# Changing a nanobody's loops against a Bacillales EF-hand protein

The target is a Ca2+-binding EF-hand superfamily protein from Bacillales, or possibly one domain of it.

Target sequence: MKIKKSKAERKRDRAILQQYHKKMTEDALNPLYEQFVKWKDGSLPYDELTDFIHQFHKHNQEIWKTFHYFDNEQLIFEAKKNN

Starting nanobody: QVQLQESGGGLVQAGGSLTLSCAVSGLIARLGTLGWFRQAPGKEREFVAAISPFSGSTYYTDSVKGRFTISRDNAKNTVFLQMNSLKPEDTAVYYCAASQDYLNVRNTGPSEYNYWGQGTQVTVSS

Modelled complex:
């Protein structure tokens, strides 16, 4: 028997998902930031930086797909499991 | 929790081949850099190979180039290490590892990797 979620539970779940999306995005931005630092200090060539920007774009597309098309129940489970 | 589990280790004669597999749970399996390390008795854990999640770029330690191939199956959340032309000096416990730094295929230090498997023994007899 499937338990129907209350309005309050759905609001809490949206907040959990928003925080999880933010965390995943910031975790993906941090490695890119480190590459910008290397480029600025002269240790990373510009074409390698632009390749890393492209890889971040692909990563971010997967994050968006996860939160747009994935089953919300499975995502909430993953969010709670990883906190 | 992220879990990594290696399989495929064993005893093999020099010149032989062996394929290691690692099942990876969680989103890191699709979104992270996956790699293999090894540790011989009395030695420190050393980098073997890594594969990026999006470009498919690979990086190998010099001693295994041309003999080992890392690959990943995103549908099965599995990373593989195909080991050919095995030598006695390849004898070690092999560890599967994952990093949230999806850009770090060339960063070979163990501290760059967030999650680790339990290891599988590979023994190459002469």
């Amino acid at each position: 028997m499937k338990i129907k979620k209350s309005k309050a539970e759905r609001k809490r779940d949206r907040a959990i998902l928003q925080q999880y999306h933010k965390k995943m995005t910031e975790d993906a931005l941090n490695p890119l930031y480190e590459q910008f630092v290397k480029w600025k200090d002269g240790s990373l060539p510009y074409d390698e930086l632009t390749d890393f920007i492209h890889q971040f774009h692909k990563h971010n597309q997967e994050i968006w797909k996860t939160f747009h098309y994935f089953d919300n129940e499975q995502l909430i489970f993953e969010a709670k499991k990883n906190n | 929790q992220v879990q990594l589990q290696e399989s495929g280790g064993g005893l093999v004669q020099a010149g032989g081949s062996l394929t290691l597999s690692c099942a990876v749970s969680g989103l890191i399996a699709r979104l992270g850099t996956l790699g293999w390390f090894r540790q011989a008795p009395g030695k420190e854990r050393e980098f073997v190979a890594a594969i990026s999640p999006f470009s498919g770029s690979t990086y190998y330690t010099d001693s295994v180039k041309g003999r080992f191939t890392i690959s990943r199956d995103n549908a099965k959340n599995t990373v593989f290490l195909q080991m050919n032309s095995l030598k006695p000096e390849d004898t070690a416990v092999y560890y599967c590892a994952a990093s949230q730094d999806y850009l770090n295929v060339r960063n070979t230090g163990p501290s760059e990797y967030n999650y680790w498997g339990q290891g599988t023994q590979v023994t190459v007899s002469s």

The site was mostly helical, combining nonpolar target residues such as Pro31, Leu32, Phe52 and Phe56 with the polar Gln55, Lys58, His59 and Glu62. All three binder CDR loops reached it. Numbering is sequential along each chain, not an antibody scheme, and changes are always to the binder.

Structures and effects alike were computed by comparing modelled interfaces, not measured. Each variant was built from and judged against the baseline, the best design so far.

## Ser55 to Thr, Tyr102 to Phe, Val105 to Pro

In CDR3, Tyr102 hydrogen-bonded to the backbone of target Ala28 and lay against target Pro31, Phe56 and His59. Ser55 grazed target Gln55, and Val105 had no steady partner. The predicted effect was strongly negative, with no reliable binding pose. Phe lacks the hydroxyl for that bond, though proline may also have distorted the loop.

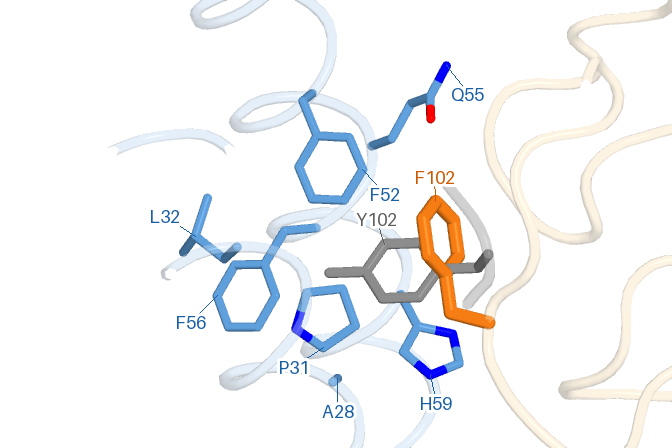
Tyr102 to Phe near target Ala28 and Phe56, with the old side chain gray, the new one orange and target residues blue. Dashes in these pictures mark polar contacts in a single prediction; a bond that most other predictions lack is treated as absent in the text.

## Tyr102 to Val, Leu103 to Phe

Beside Tyr102, Leu103 nestled against target Pro31, Leu32, Phe52 and Gln55. This pair was expected to hurt badly, and the binder could not be placed with confidence. Shrinking one side chain while enlarging its neighbor probably spoiled the fit.

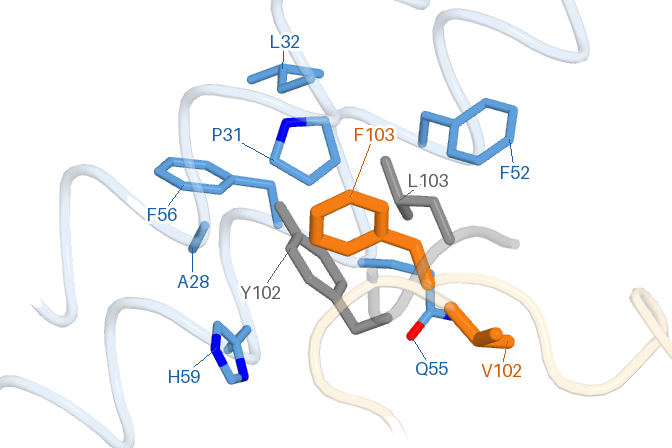
Tyr102 to Val and Leu103 to Phe, with target Ala28, Leu32 and Phe52.

## Tyr102 to Leu, Leu103 to Gln, Arg106 to Asn

Tyr102 and Leu103 covered the nonpolar patch, while Arg106 only brushed target Glu48. The changes were predicted to be very harmful, leaving the pose uncertain. Losing a ring and putting an amide on nonpolar surface could both be costly.

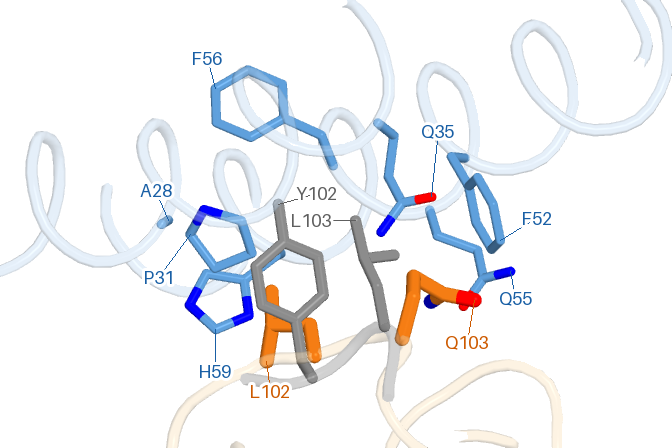
Tyr102 to Leu and Leu103 to Gln, with target Pro31, Phe52 and Phe56.

## Phe54 to Ile, Asp101 to Ser

Phe54 in CDR2 rested on target Lys58, His59 and Glu62, and Asp101 touched target Pro31. The predicted effect was sharply negative, and no clear pose emerged. Ile may cover those side chains less well than a flat ring.

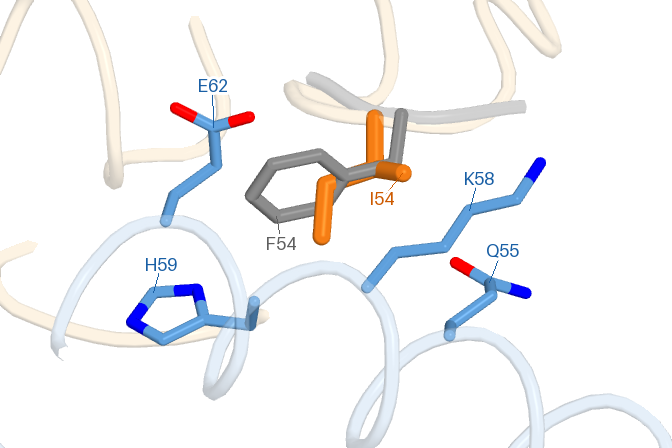
Phe54 to Ile, with target Lys58, His59 and Glu62.

## Ser55 to Asn, Leu103 to Phe

Ser55 was peripheral, whereas Leu103 sat against target Leu32 and Phe52. Even with Tyr102 intact, the variant was expected to hurt greatly and had no dependable pose. Phe may be too bulky at 103, although Asn55 could have contributed.

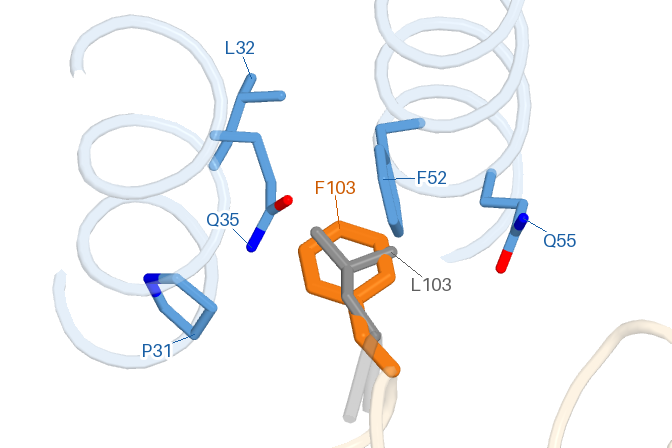
Leu103 to Phe, with target Pro31, Leu32 and Phe52.

## Leu27 to Ser, Phe54 to Thr, Tyr102 to Met

Leu27 in CDR1 contacted target Met24 and Thr66, while the two rings both met target His59. Replacing them was predicted to be very harmful. The pose became uncertain, plausibly because every loop lost contact surface at once.

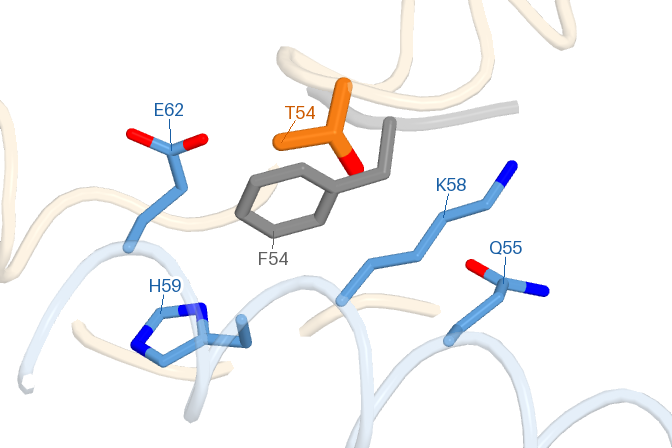
Phe54 to Thr, with target Lys58, His59 and Glu62.

## Leu31 to Thr, Phe54 to Tyr

Leu31 and Phe54 both touched target His59 and Glu62, and the backbone of Leu31 hydrogen-bonded to that histidine. The predicted effect was positive, and this variant became the baseline.

Thr31 kept both neighbors but lost the backbone bond. Tyr54 lay along target Gln55, Lys58 and His59, hydrogen-bonding to the histidine. Elsewhere, binder Gln1 bonded to target Lys81, and binder Leu27 loosened from target Met24. Hydroxyl-bearing side chains may suit this polar stretch, but the two changes were not separated.

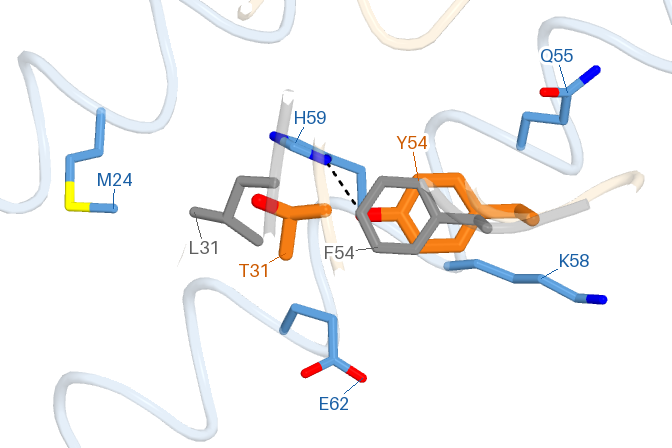
Leu31 to Thr and Phe54 to Tyr, with target Gln55, Lys58, His59 and Glu62.

## Tyr54 to His, Asp101 to Asn, Leu103 to Ile

Tyr54 bonded to target His59, Asp101 now just skimmed target Pro31, and Leu103 held the nonpolar patch. These changes were expected to hurt severely, and no trustworthy pose remained. His is shorter than Tyr and Ile branches earlier than Leu, so shape may have mattered.

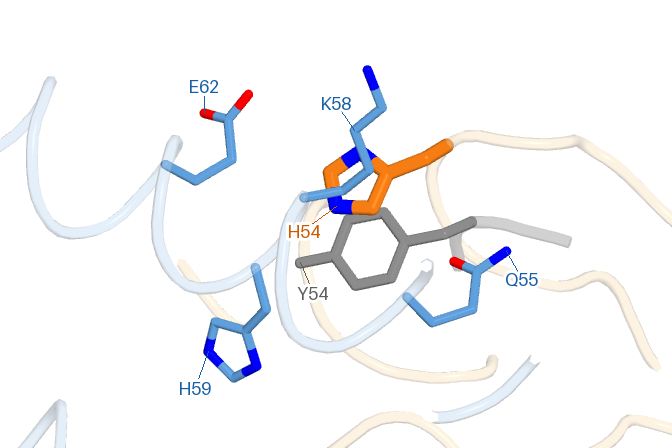
Tyr54 to His, with target Gln55, Lys58 and His59.

## Leu27 to Ile, Tyr102 to Ile

Leu27 lightly touched target Met24 and Thr66, and Tyr102 still bonded to target Ala28. The predicted effect was heavily negative, with the pose unresolved. Losing the tyrosine's ring and bond seems the likelier cause.

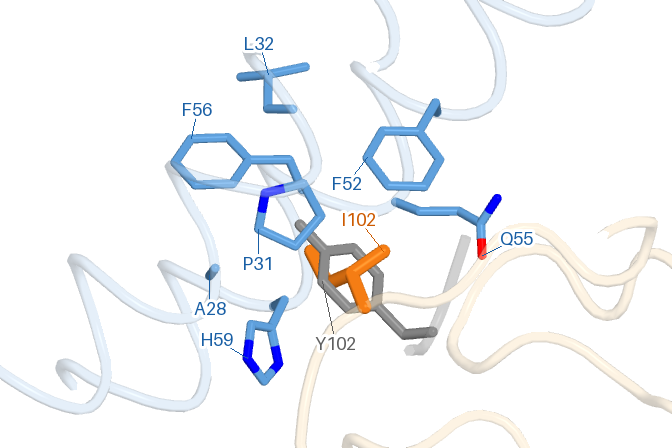
Tyr102 to Ile, with target Ala28, Phe56 and His59.

## Tyr54 to Trp, Ser55 to Phe, Tyr102 to Asn

Both tyrosines met target His59, while Ser55 skirted target Gln55. The combination was predicted to be highly harmful and gave no settled pose. Larger rings may have crowded CDR2, and Asn102 offers little nonpolar surface.

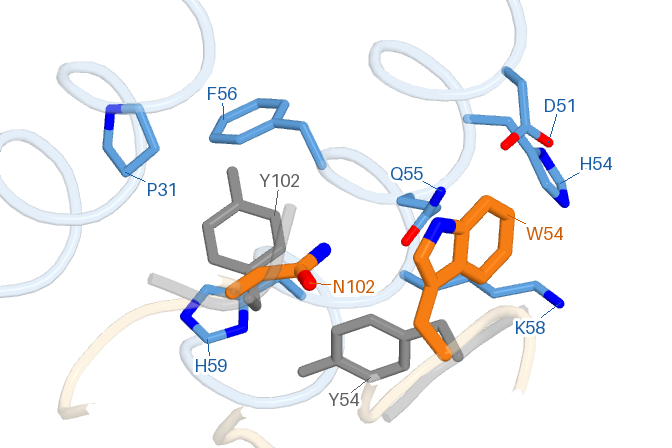
Tyr54 to Trp and Tyr102 to Asn, with target Gln55, Phe56 and His59.

## Thr31 to Leu, Ser55 to Thr

Thr31 lay against target His59 and Glu62, and Ser55 hardly reached target Gln55. The pair was expected to hurt. Leu31 kept the same partners, and Thr55 met target Gln55, which binder Tyr54 left. Binder Leu27 regained target Met24, and binder Arg30 bonded to target Thr66. These contacts do not readily explain the decline.

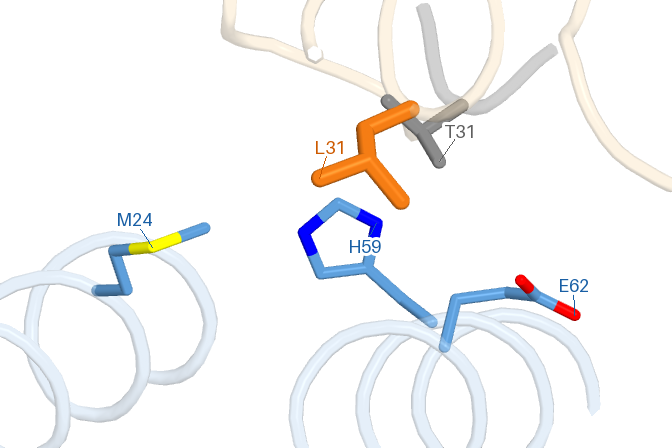
Thr31 to Leu, with target Met24, His59 and Glu62.

## Leu27 to Asn, Tyr54 to Met, Leu103 to Asp

Leu27 was loosely engaged, Tyr54 bonded to target His59, and Leu103 adjoined target Phe52. A large negative effect was predicted, without a credible pose. A charge on the nonpolar patch was probably costly, as was losing the ring at 54.

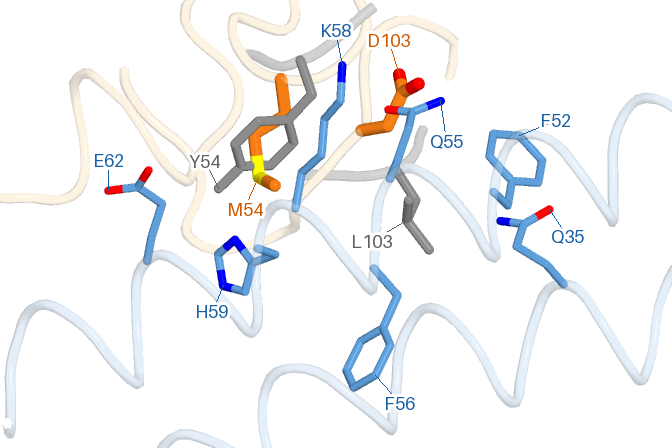
Tyr54 to Met and Leu103 to Asp, with target Phe52, Gln55 and His59.

## Arg30 to Asn, Tyr54 to Leu, Ser55 to Asn

Arg30 formed a salt bridge with target Glu62, while Tyr54 and Ser55 bordered target Gln55. The changes were expected to hurt considerably. The binder's placement became doubtful, perhaps because its links to target Glu62 and His59 were disrupted together.

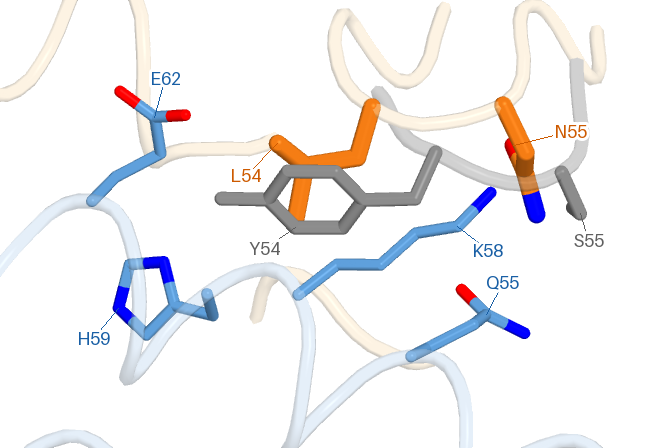
Tyr54 to Leu and Ser55 to Asn, with target Gln55, Lys58 and His59.

## Tyr54 to Asn, Tyr102 to Ile

These tyrosines hydrogen-bonded to target His59 and Ala28, respectively. Their replacement was predicted to be very harmful, and no convincing pose was found. Neither smaller side chain is likely to match a tyrosine's reach and flat surface.

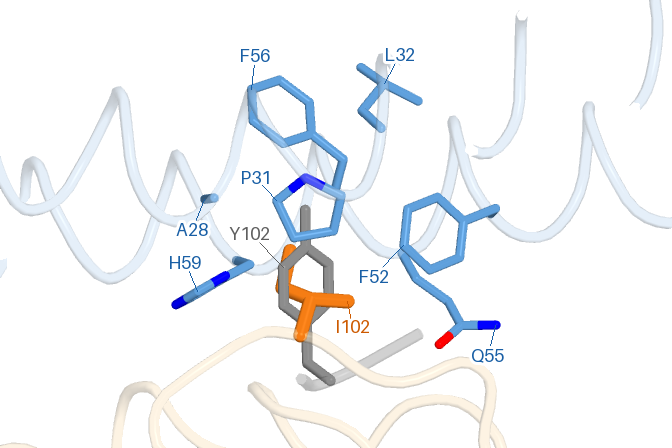
Tyr102 to Ile, with target Ala28, Pro31 and Phe56.

## Arg30 to Gln, Leu103 to Val

Arg30 paired with target Glu62, and Leu103 reached target Leu32 and Phe52. The predicted effect was strongly negative, with no stable placement. Val may be too short for the patch, though the salt bridge was also removed.

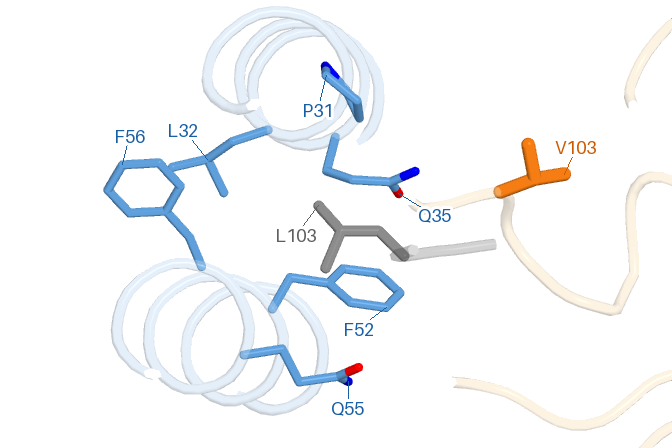
Leu103 to Val, with target Pro31, Leu32 and Phe52.

## Ile28 to Met, Arg30 to Gln, Gly32 to Leu

Within CDR1, neither Ile28 nor Gly32 had a steady target partner, while Arg30 held target Glu62. Together the changes were expected to help, and all three entered the baseline.

Met28 reached target Met24, Glu62, Ile63 and Thr66. Gln30 hydrogen-bonded to target Glu62, and binder Leu32 made no lasting contact. Binder Leu27 settled against target Phe70, Leu75 and Glu78, while binder Gln1 left target Lys81. The long, flexible methionine may have filled space that Ile could not, although no change was isolated. The salt bridge appeared dispensable here, casting more suspicion on Val103 in the preceding variant.

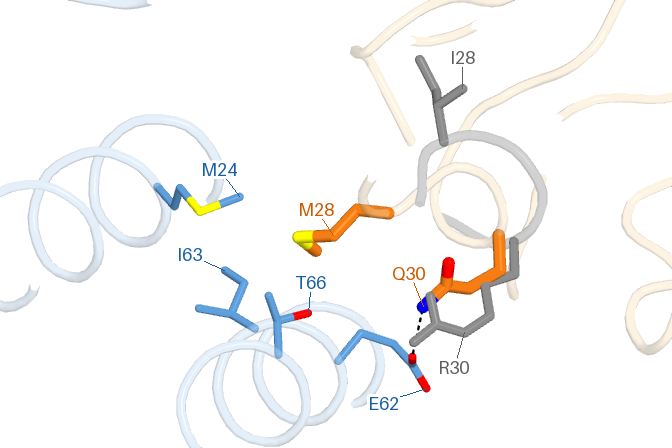
Ile28 to Met and Arg30 to Gln, with target Met24, Glu62, Ile63 and Thr66.

## Thr31 to Gly, Ser55 to Lys, Tyr102 to Asn

Thr31 contacted target His59 and Glu62, Ser55 now rested on target Gln55, and Tyr102 bonded to target Ala28. The variant was predicted to be severely harmful, with no definite pose. Gly and Asn probably left gaps, and Lys55 may have been repelled by target Lys58.

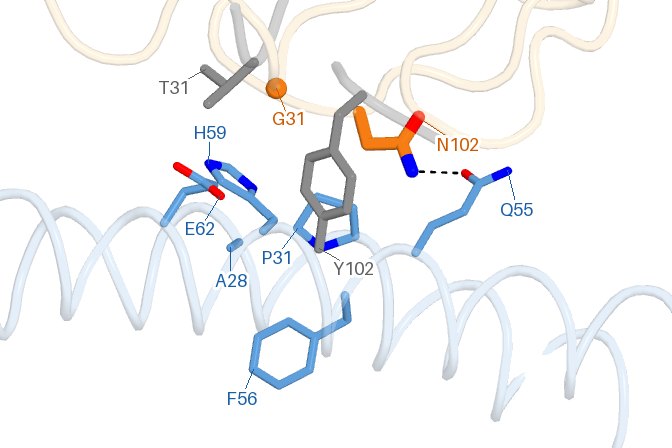
Thr31 to Gly and Tyr102 to Asn, with target Ala28, His59 and Glu62.

## Met28 to Ile, Gln30 to Arg, Ser55 to Asp

Met28 lay among target Met24, Glu62, Ile63 and Thr66, Gln30 bonded to target Glu62, and Ser55 touched target Gln55. These changes were expected to hurt substantially. Arg30 restored the salt bridge and Asp55 bonded to target Gln55, but Ile28 only grazed target Met24, and binder Leu27 lost target Leu75. The lost packing may have outweighed the polar gains, though Asp55 could itself have been unfavorable.

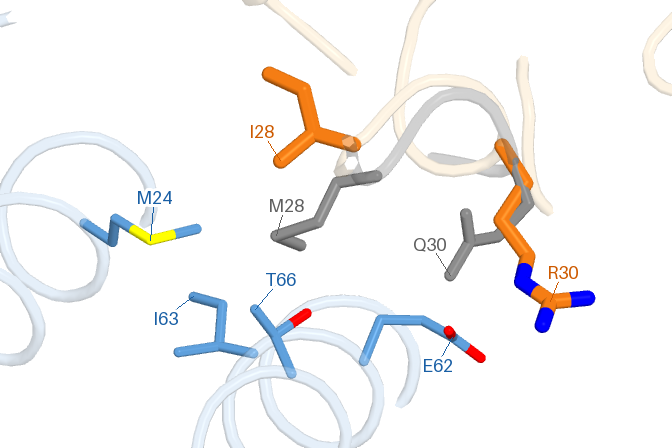
Met28 to Ile and Gln30 to Arg, with target Met24, Glu62, Ile63 and Thr66.

## Thr31 to Ser, Tyr102 to Trp, Asn104 to Ser

Thr31 and Tyr102 both contacted target His59, and Asn104 brushed target Lys38. The predicted effect was large and negative. Trp102 kept the bond to target Ala28 and added target Gln55, while binder Leu103 traded that glutamine for target Gln35. Ser31 retained only faint contacts, Ser104 had no steady ones, and binder Leu27 lost target Leu75. The larger ring may have displaced its neighbor, or the missing methyl at 31 may have loosened CDR1.

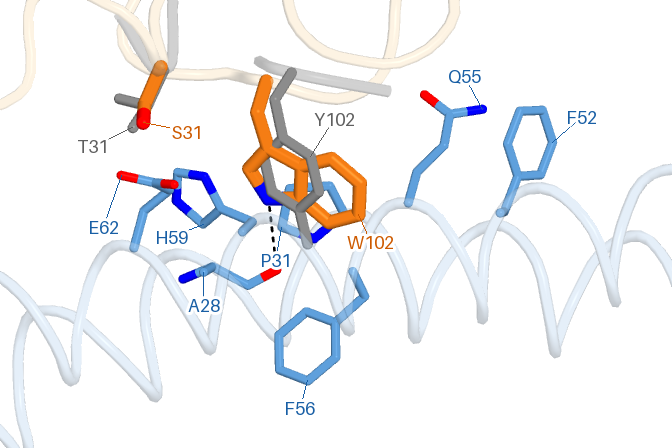
Thr31 to Ser and Tyr102 to Trp, with target Ala28, Gln55, His59 and Glu62.

## The resulting design

The best design carried Ile28 to Met, Arg30 to Gln, Leu31 to Thr, Gly32 to Leu and Phe54 to Tyr. It was predicted to be far better than the start, with moderate confidence in its interface.

Final nanobody: QVQLQESGGGLVQAGGSLTLSCAVSGLMAQTLTLGWFRQAPGKEREFVAAISPYSGSTYYTDSVKGRFTISRDNAKNTVFLQMNSLKPEDTAVYYCAASQDYLNVRNTGPSEYNYWGQGTQVTVSS

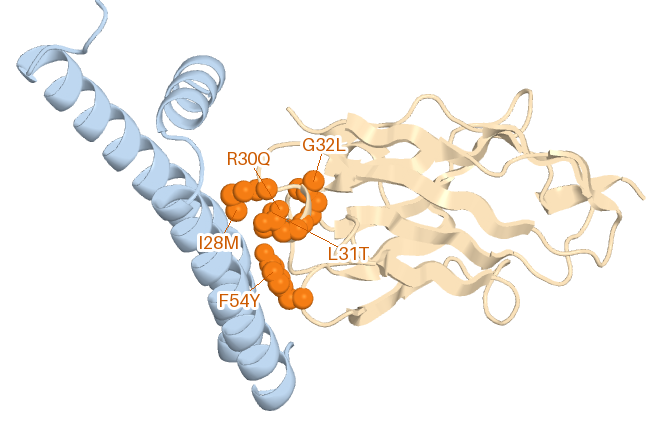
The whole final complex, with the target pale blue, the binder pale orange and side chains differing from the start as orange spheres.

## What this target wants

Changes always came in groups, so preferences at single positions are inferences. In CDR3, the predictions favor Tyr102, whose ring covers target Phe56 and His59 while it bonds to the backbone of target Ala28. They also favor Leu103 against target Pro31, Leu32 and Phe52. Every variant altering either position fared far worse.

In CDR2, they favor a hydrogen-bonding ring, Tyr54, at target His59, with a small Ser55 beside it. In CDR1, they favor a long nonpolar Met28 near target Met24 and Ile63, Leu27 against target Phe70 and Leu75, a compact Thr31, and a hydrogen-bond partner such as Gln30 for target Glu62.

The predictions argue against removing the rings at binder positions 54 and 102, altering the shape or polarity of 103, or giving up CDR1 packing for a salt bridge.